The target was a YCII-related domain-containing protein from Clostridium.

Target sequence: MKYFIIEGKLNSSVEIDESIMNEHIAHSQKAIEKGVTLISGLKEDMSGGILIMKANSFEDVEAYLNSDPLKIAGSQEYRIMEFTPHYTHPQTNEWFDR

Starting minibinder sequence: PGSEEDKKLVRNIKVVASLYIDKGPKELMEELKKLAEKYKNAKPEDAKKVLREIISVLDALISKAEDEDLKKALKKLKKMAEKLLEKRINQ

Predicted starting complex, target first:
């Protein structure tokens, strides 16, 4: 199992259609319900999302992000950082397999 | 309303209203989205009026919202709109 911090960057030049935003929210909610996303949120400056995911590979994360309606529409790009969890809050230990 | 700051306000309103639609009064959240679209398409002479409408709906949402993350986001949107309004008043 691998762990990733993902930063979304909204493209200020591309208008966000309401239906695409709703599909993106549904796409994100499915990942939370499947348990592969720990947390998803909005950056303080509202410039894009931020999320923590687990997956078997970097390629699985890329496939998930490339299927995101915001990514497909060109409205959000993603930066992926793999990390190794060393210390985890006890309330999250089940998600981290601890 | 064509500056980068204007575009950011419109984008940020739409993101916040969509992301938090279930955390605040739905009718006011939808009205906020409509006003963002109206501002995007507004003639320069109407820009101040639409910004005042946006601020008015933001104030109503801030007073009614119970979710603290939504309140924080709405207050940031209000600050952005107020800065844009002040800039247009001083031109």
């Amino acid at each position: 199992m691998k762990y990733f911090i993902i930063e979304g960057k909204l493209n200020s030049s591309v208008e966000i259609d309401e239906s695409i935003m709703n599909e993106h929210i549904a796409h994100s909610q499915k990942a939370i319900e499947k348990g592969v996303t720990l947390i998803s949120g909005l950056k303080e400056d509202m410039s894009g999302g931020i999320l923590i995911m687990k997956a078997n590979s970097f390629e699985d994360v890329e496939a998930y992000l490339n299927s995101d309606p915001l990514k497909i529409a060109g409205s959000q790009e993603y930066r992926i950082m793999e990390f190794t969890p060393h210390y985890t809050h006890p309330q999250t230990n089940e998600w981290f397999d601890r | 309303p064509g500056s980068e700051e204007d575009k950011k306000l419109v984008r940020n309103i739409k993101v916040v209203a969509s992301l938090y639609i279930d955390k605040g009064p739905k009718e006011l959240m939808e009205e906020l989205k409509k006003l963002a679209e109206k501002y995007k398409n507004a003639k320069p002479e109407d820009a101040k009026k639409v910004l005042r409408e946006i601020i008015s709906v933001l104030d109503a949402l801030i007073s009614k919202a119970e979710d603290e993350d939504l309140k924080k986001a709405l207050k940031k949107l209000k600050k952005m709109a107020e800065k844009l309004l002040e800039k247009r008043i001083n031109q």

All structures and outcomes were computed rather than measured, with each effect judged by comparing predicted interfaces.

## Variant 1: R11→F and S18→T

Both substitutions lay in binder helix 1. The starting design had no reliable placement on the target, so the old residues' contacts were unknown. Predicted affinity after the pair stood about level with that of the start, which remained the current lead. Trading a charge for an aromatic ring and adding a methyl group left the placement unresolved.

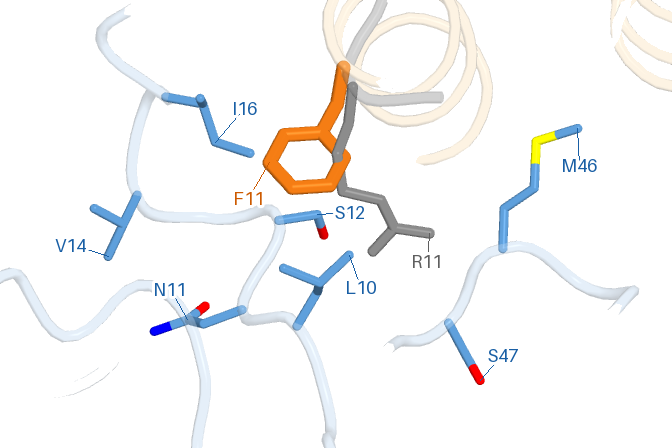
R11→F, with the old side chain in gray, the new one in orange, and target residues including L10, I16 and M46 in blue. In every panel, a dashed line is a polar contact in that particular model; the text goes by what most predictions agree on, which may be fewer bonds.

## Variant 2: L77→F

L77→F put an aromatic ring in place of a helix 4 leucine whose partners were unknown. Once it was introduced, the predicted interaction weakened. The variant had no dependable pose either, so no contact could explain the loss.

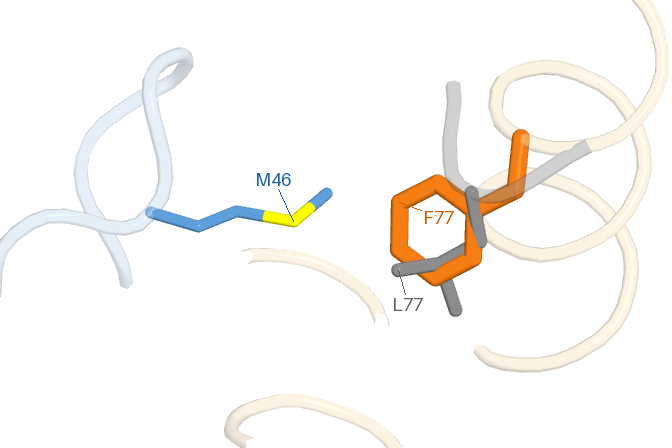
L77→F beside target M46.

## Variant 3: N12→D and E30→K

N12→D added a negative charge to helix 1, and E30→K reversed a charge in helix 2. Neither old residue had assignable contacts. Carrying both, the binder was predicted to bind less well than the current lead. Its placement stayed uncertain, and the two effects could not be separated.

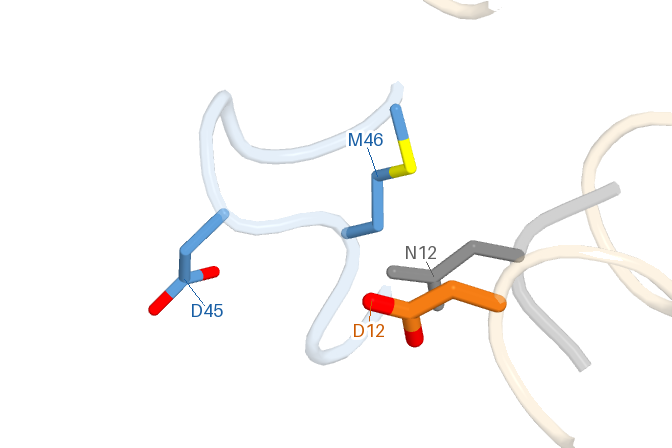
N12→D with target D45 and M46.

## Variant 4: L77→G

L77→G removed the helix 4 leucine's side chain, still without known partners. When it was modeled, the complex was destabilized. No trustworthy pose emerged, but glycine offers little packing surface and tends to loosen helices, either of which may have mattered.

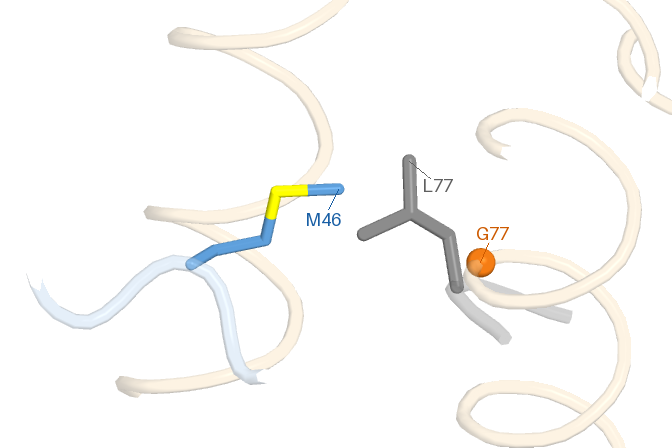
L77→G beside target M46.

## Variant 5: V15→W and V16→L

Two adjacent helix 1 valines, their contacts undefined, became larger hydrophobic residues. Computed affinity fell below that of the current lead. The binder again lacked a clear placement. Crowding was a possible cause, though neither substitution could be singled out.

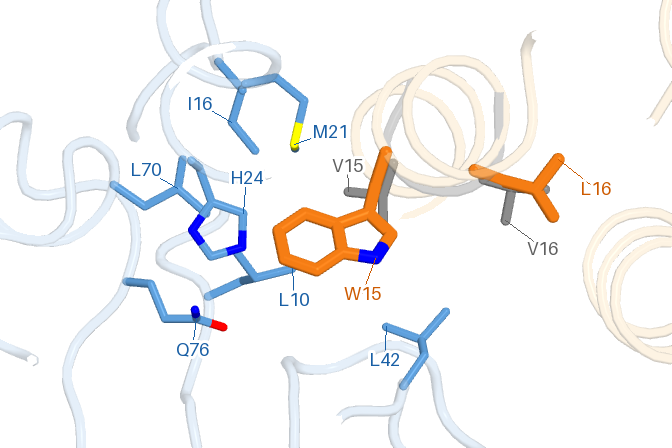
V15→W and V16→L among target residues including L10, I16, M21 and L42.

## Variant 6: L77→Y

L77→Y replaced the same unplaced helix 4 leucine with a ring bearing a hydroxyl. With tyrosine in place, the modeled interaction weakened, and the pose remained uncertain. Two larger residues and a smaller one had now lost to leucine, suggesting that its size and shape suited this position.

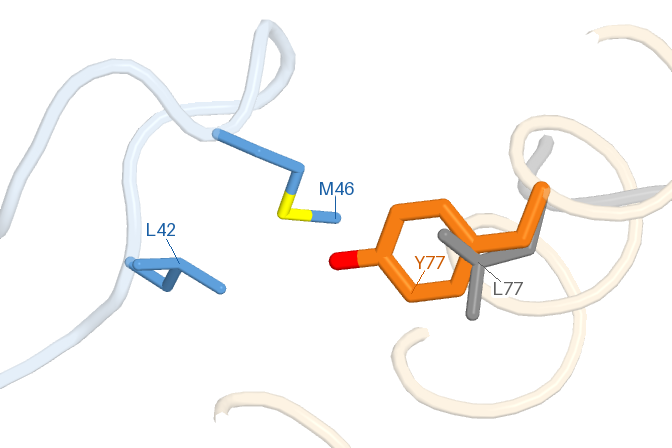
L77→Y with target L42 and M46.

## Variant 7: K7→R and K72→R

Lysines in helices 1 and 4, neither with established contacts, became arginines. Carrying the pair, the binder was improved in predicted binding and became the current lead.

It also took up a well-defined pose, in which R7 grazed target S12 and R72 grazed target E44, both loop residues. Arginine keeps lysine's charge while offering more hydrogen-bond donors, which may have suited these polar partners. Such light contacts explained little, however, and neither substitution was tested alone.

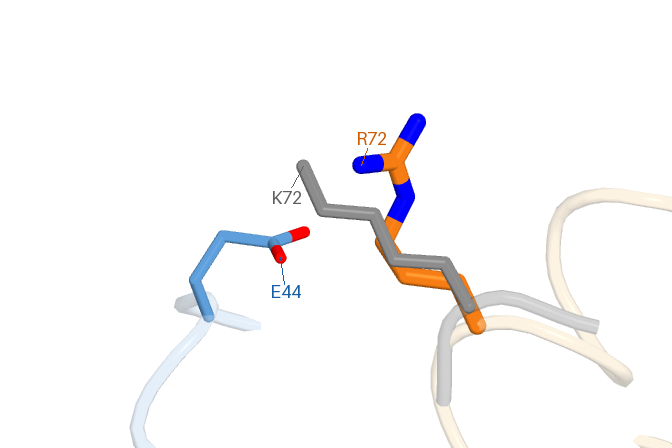
K72→R near target E44.

## Variant 8: V16→F

V16→F enlarged a helix 1 valine that rested against target M46 in the current lead. When it was modeled, the complex was severely destabilized and the defined pose was lost. The space beside M46 probably could not hold a ring, a reading consistent with the earlier loss that involved V16→L.

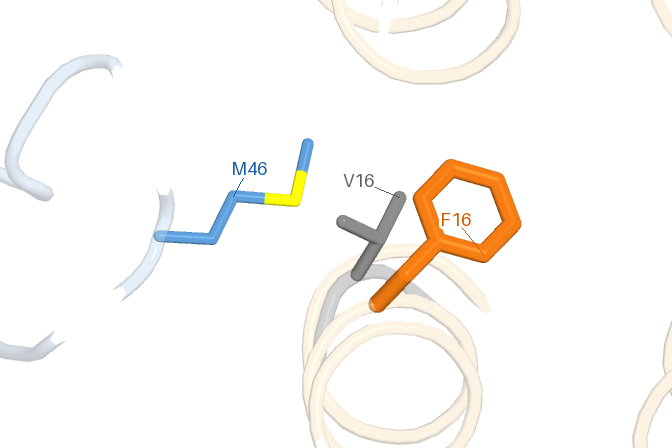
V16→F beside target M46.

## Variant 9: E4→L

E4→L made a hydrophobic residue of a helix 1 glutamate that lightly touched target S12. Predicted affinity stood roughly level with that of the current lead, and the substitution was not kept. Leucine also only brushed S12, apparently finding little surface to bury.

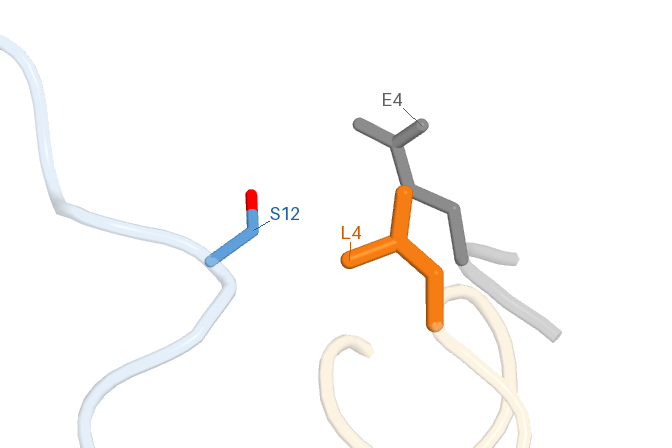
E4→L near target S12.

## Variant 10: Q91→R

Q91→R added a positive charge at the binder's C-terminal loop residue, which had no persistent contact with the target. Once it was introduced, the computed interaction remained essentially unaltered, so Q91 stayed. Arginine found no steady partner either, probably because it lay too far away.

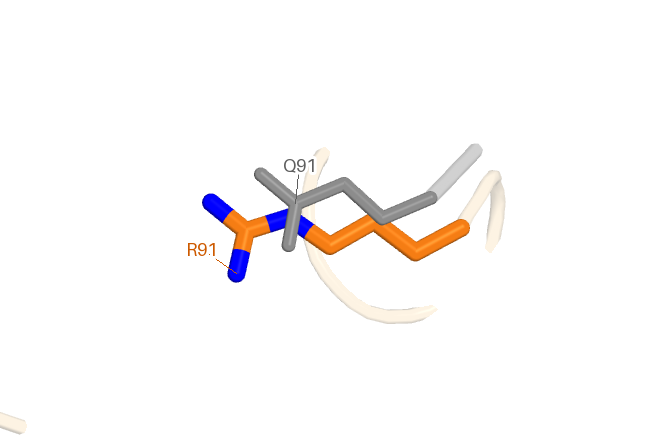
Q91→R, with no target residue close enough to be drawn.

## Variant 11: G2→S

G2→S gave a small polar side chain to an N-terminal loop glycine with no lasting target contact. Carrying it, the binder was about unchanged in predicted binding, and the current lead was retained. Serine likewise did not engage the target.

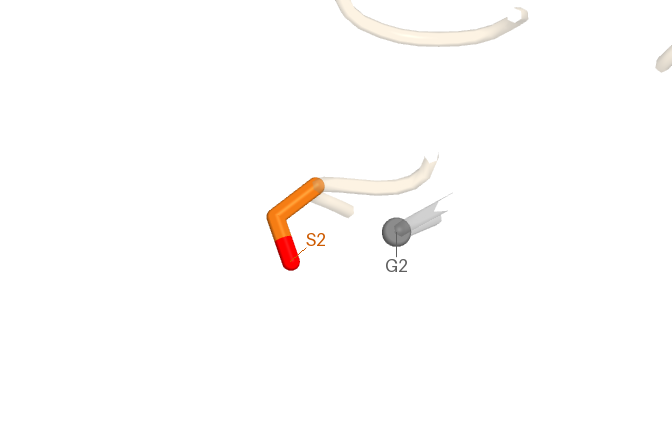
G2→S, with no target residue near enough to show.

## Variant 12: K76→R

K76→R altered a helix 4 lysine that lay against target E44 and M46 and formed a salt bridge with E44. When it was modeled, the complex was largely unaffected, and lysine was kept. Arginine packed against the same residues but made a hydrogen bond to the E44 backbone in place of the salt bridge, plausibly an even trade.

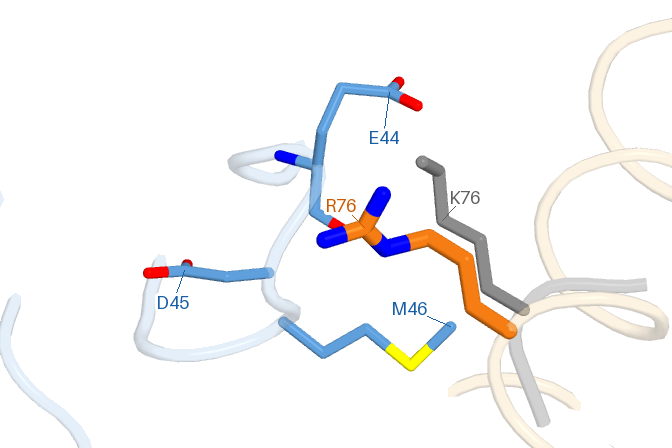
K76→R with target E44, D45 and M46.

## Variant 13: N12→L

N12→L replaced a helix 1 asparagine that packed against target M46 with a nonpolar residue of similar size. Predicted affinity dropped far below that of the current lead, and the binder no longer had a reliable placement.

Leucine is usually a good neighbor for methionine, so asparagine's flat, neutral amide may have supplied a particular shape or hydrogen-bonding pattern. The earlier loss involving N12→D fitted this idea without proving it.

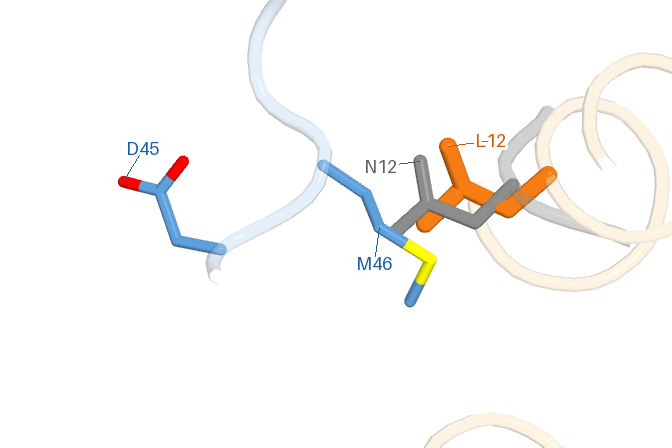
N12→L with target D45 and M46.

## Variant 14: L77→F

L77→F was tried again, now in a design where this helix 4 leucine sat against target M46. Once it was introduced, the predicted interaction weakened and the pose became uncertain. Together with the glycine and tyrosine results, this suggested that a medium aliphatic side chain fitted best beside M46.

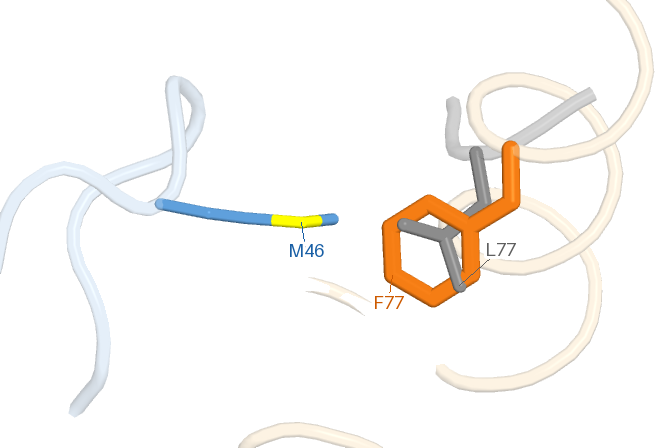
L77→F beside target M46.

## Variant 15: K8→I

K8→I placed a branched hydrophobic residue in helix 1, where lysine had skimmed target S12. Carrying it, the binder was improved in predicted binding and became the current lead, retaining R7 and R72.

Isoleucine still made only glancing contact with S12, while binder K76 gained a hydrogen bond to the backbone of target E44. The local contact did not explain the gain, but the binder may have shifted subtly on the target.

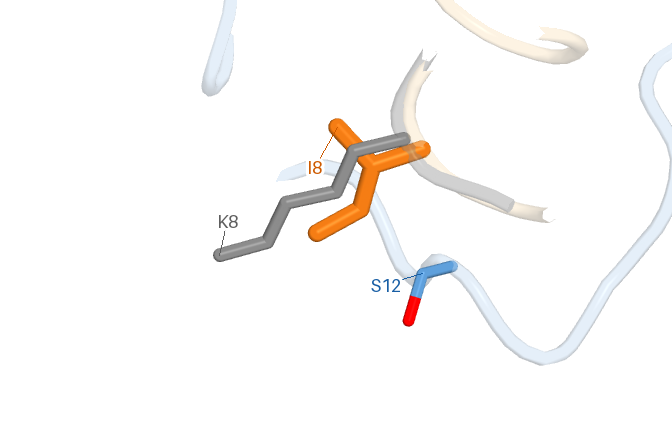
K8→I near target S12.

## Variant 16: E37→Q

E37→Q neutralized a helix 2 glutamate with no steady target partner. When it was modeled, the complex was about as stable as before, and the substitution was not carried forward. Glutamine just reached target E15, and binder E30 no longer sat close to the like-charged target E18. Any relief of repulsion was apparently too small to matter.

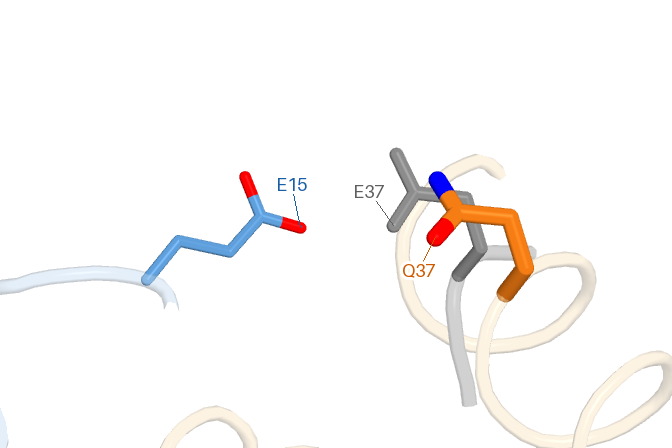
E37→Q near target E15.

## Variant 17: A73→F

A73→F put a large ring in helix 4, where alanine had scarcely reached target M46. Predicted affinity stood far above that of the current lead, and the substitution was kept.

Phenylalanine packed against target L42, on a strand, and E44 and M46 in the adjoining loop. It probably filled space that alanine had left empty. Binder positions 16 and 77, by contrast, had already been packed against M46 when they were given the same ring.

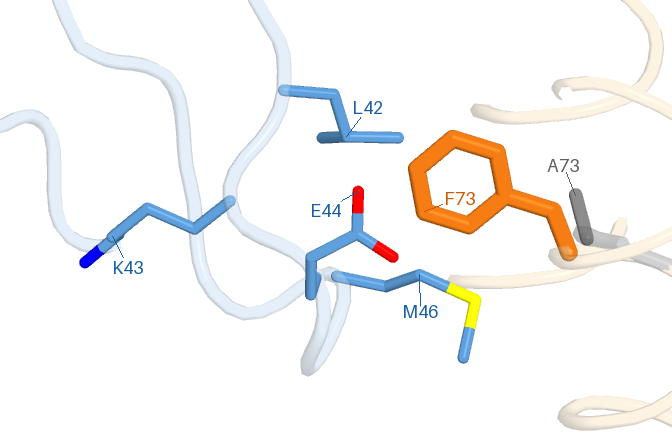
A73→F with target L42, K43, E44 and M46.

## What the predictions favored

The best design was variant 17, which combined K7→R, K8→I, K72→R and A73→F and was predicted to bind far better than the start.

Final sequence: PGSEEDRILVRNIKVVASLYIDKGPKELMEELKKLAEKYKNAKPEDAKKVLREIISVLDALISKAEDEDLKRFLKKLKKMAEKLLEKRINQ

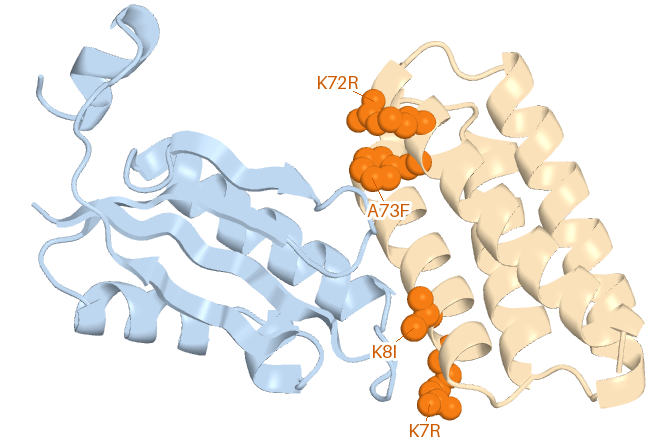
The whole final complex, with the target in pale blue, the binder in pale orange and the side chains that differ from the start as orange spheres.

The predictions favored a close fit around target L42 and M46. Binder F73 spanned both, while N12, V16 and L77 lay against M46. The preferred side chains were an aromatic ring at 73, a neutral amide at 12, a small branched residue at 16 and leucine at 77. Helix 1 extended the patch, with V15 against target L42, S18 against M21, and L19 against M21, I25 and L42, although none of these was tested alone.

Polar contacts bordered this patch. Binder R72 and K76 formed salt bridges with target E44, and K33 and K40 did so with target E18 and E15, respectively, suggesting a preference for positive side chains there. At target S12, binder E4 made a hydrogen bond, R7 bonded to the backbone and I8 supplied packing. Binder R11 bonded to the backbone of target L10 and rested against L10 and I16. Binder E30 remained near target E18, a possible source of repulsion.

The predictions argued against a bulky ring at binder position 16, leucine at 12, and aromatic residues or glycine at 77, and substitutions at the chain ends brought no clear benefit. They favored adding bulk where a small side chain fell short of the hydrophobic patch, while preserving the residues already fitted against it.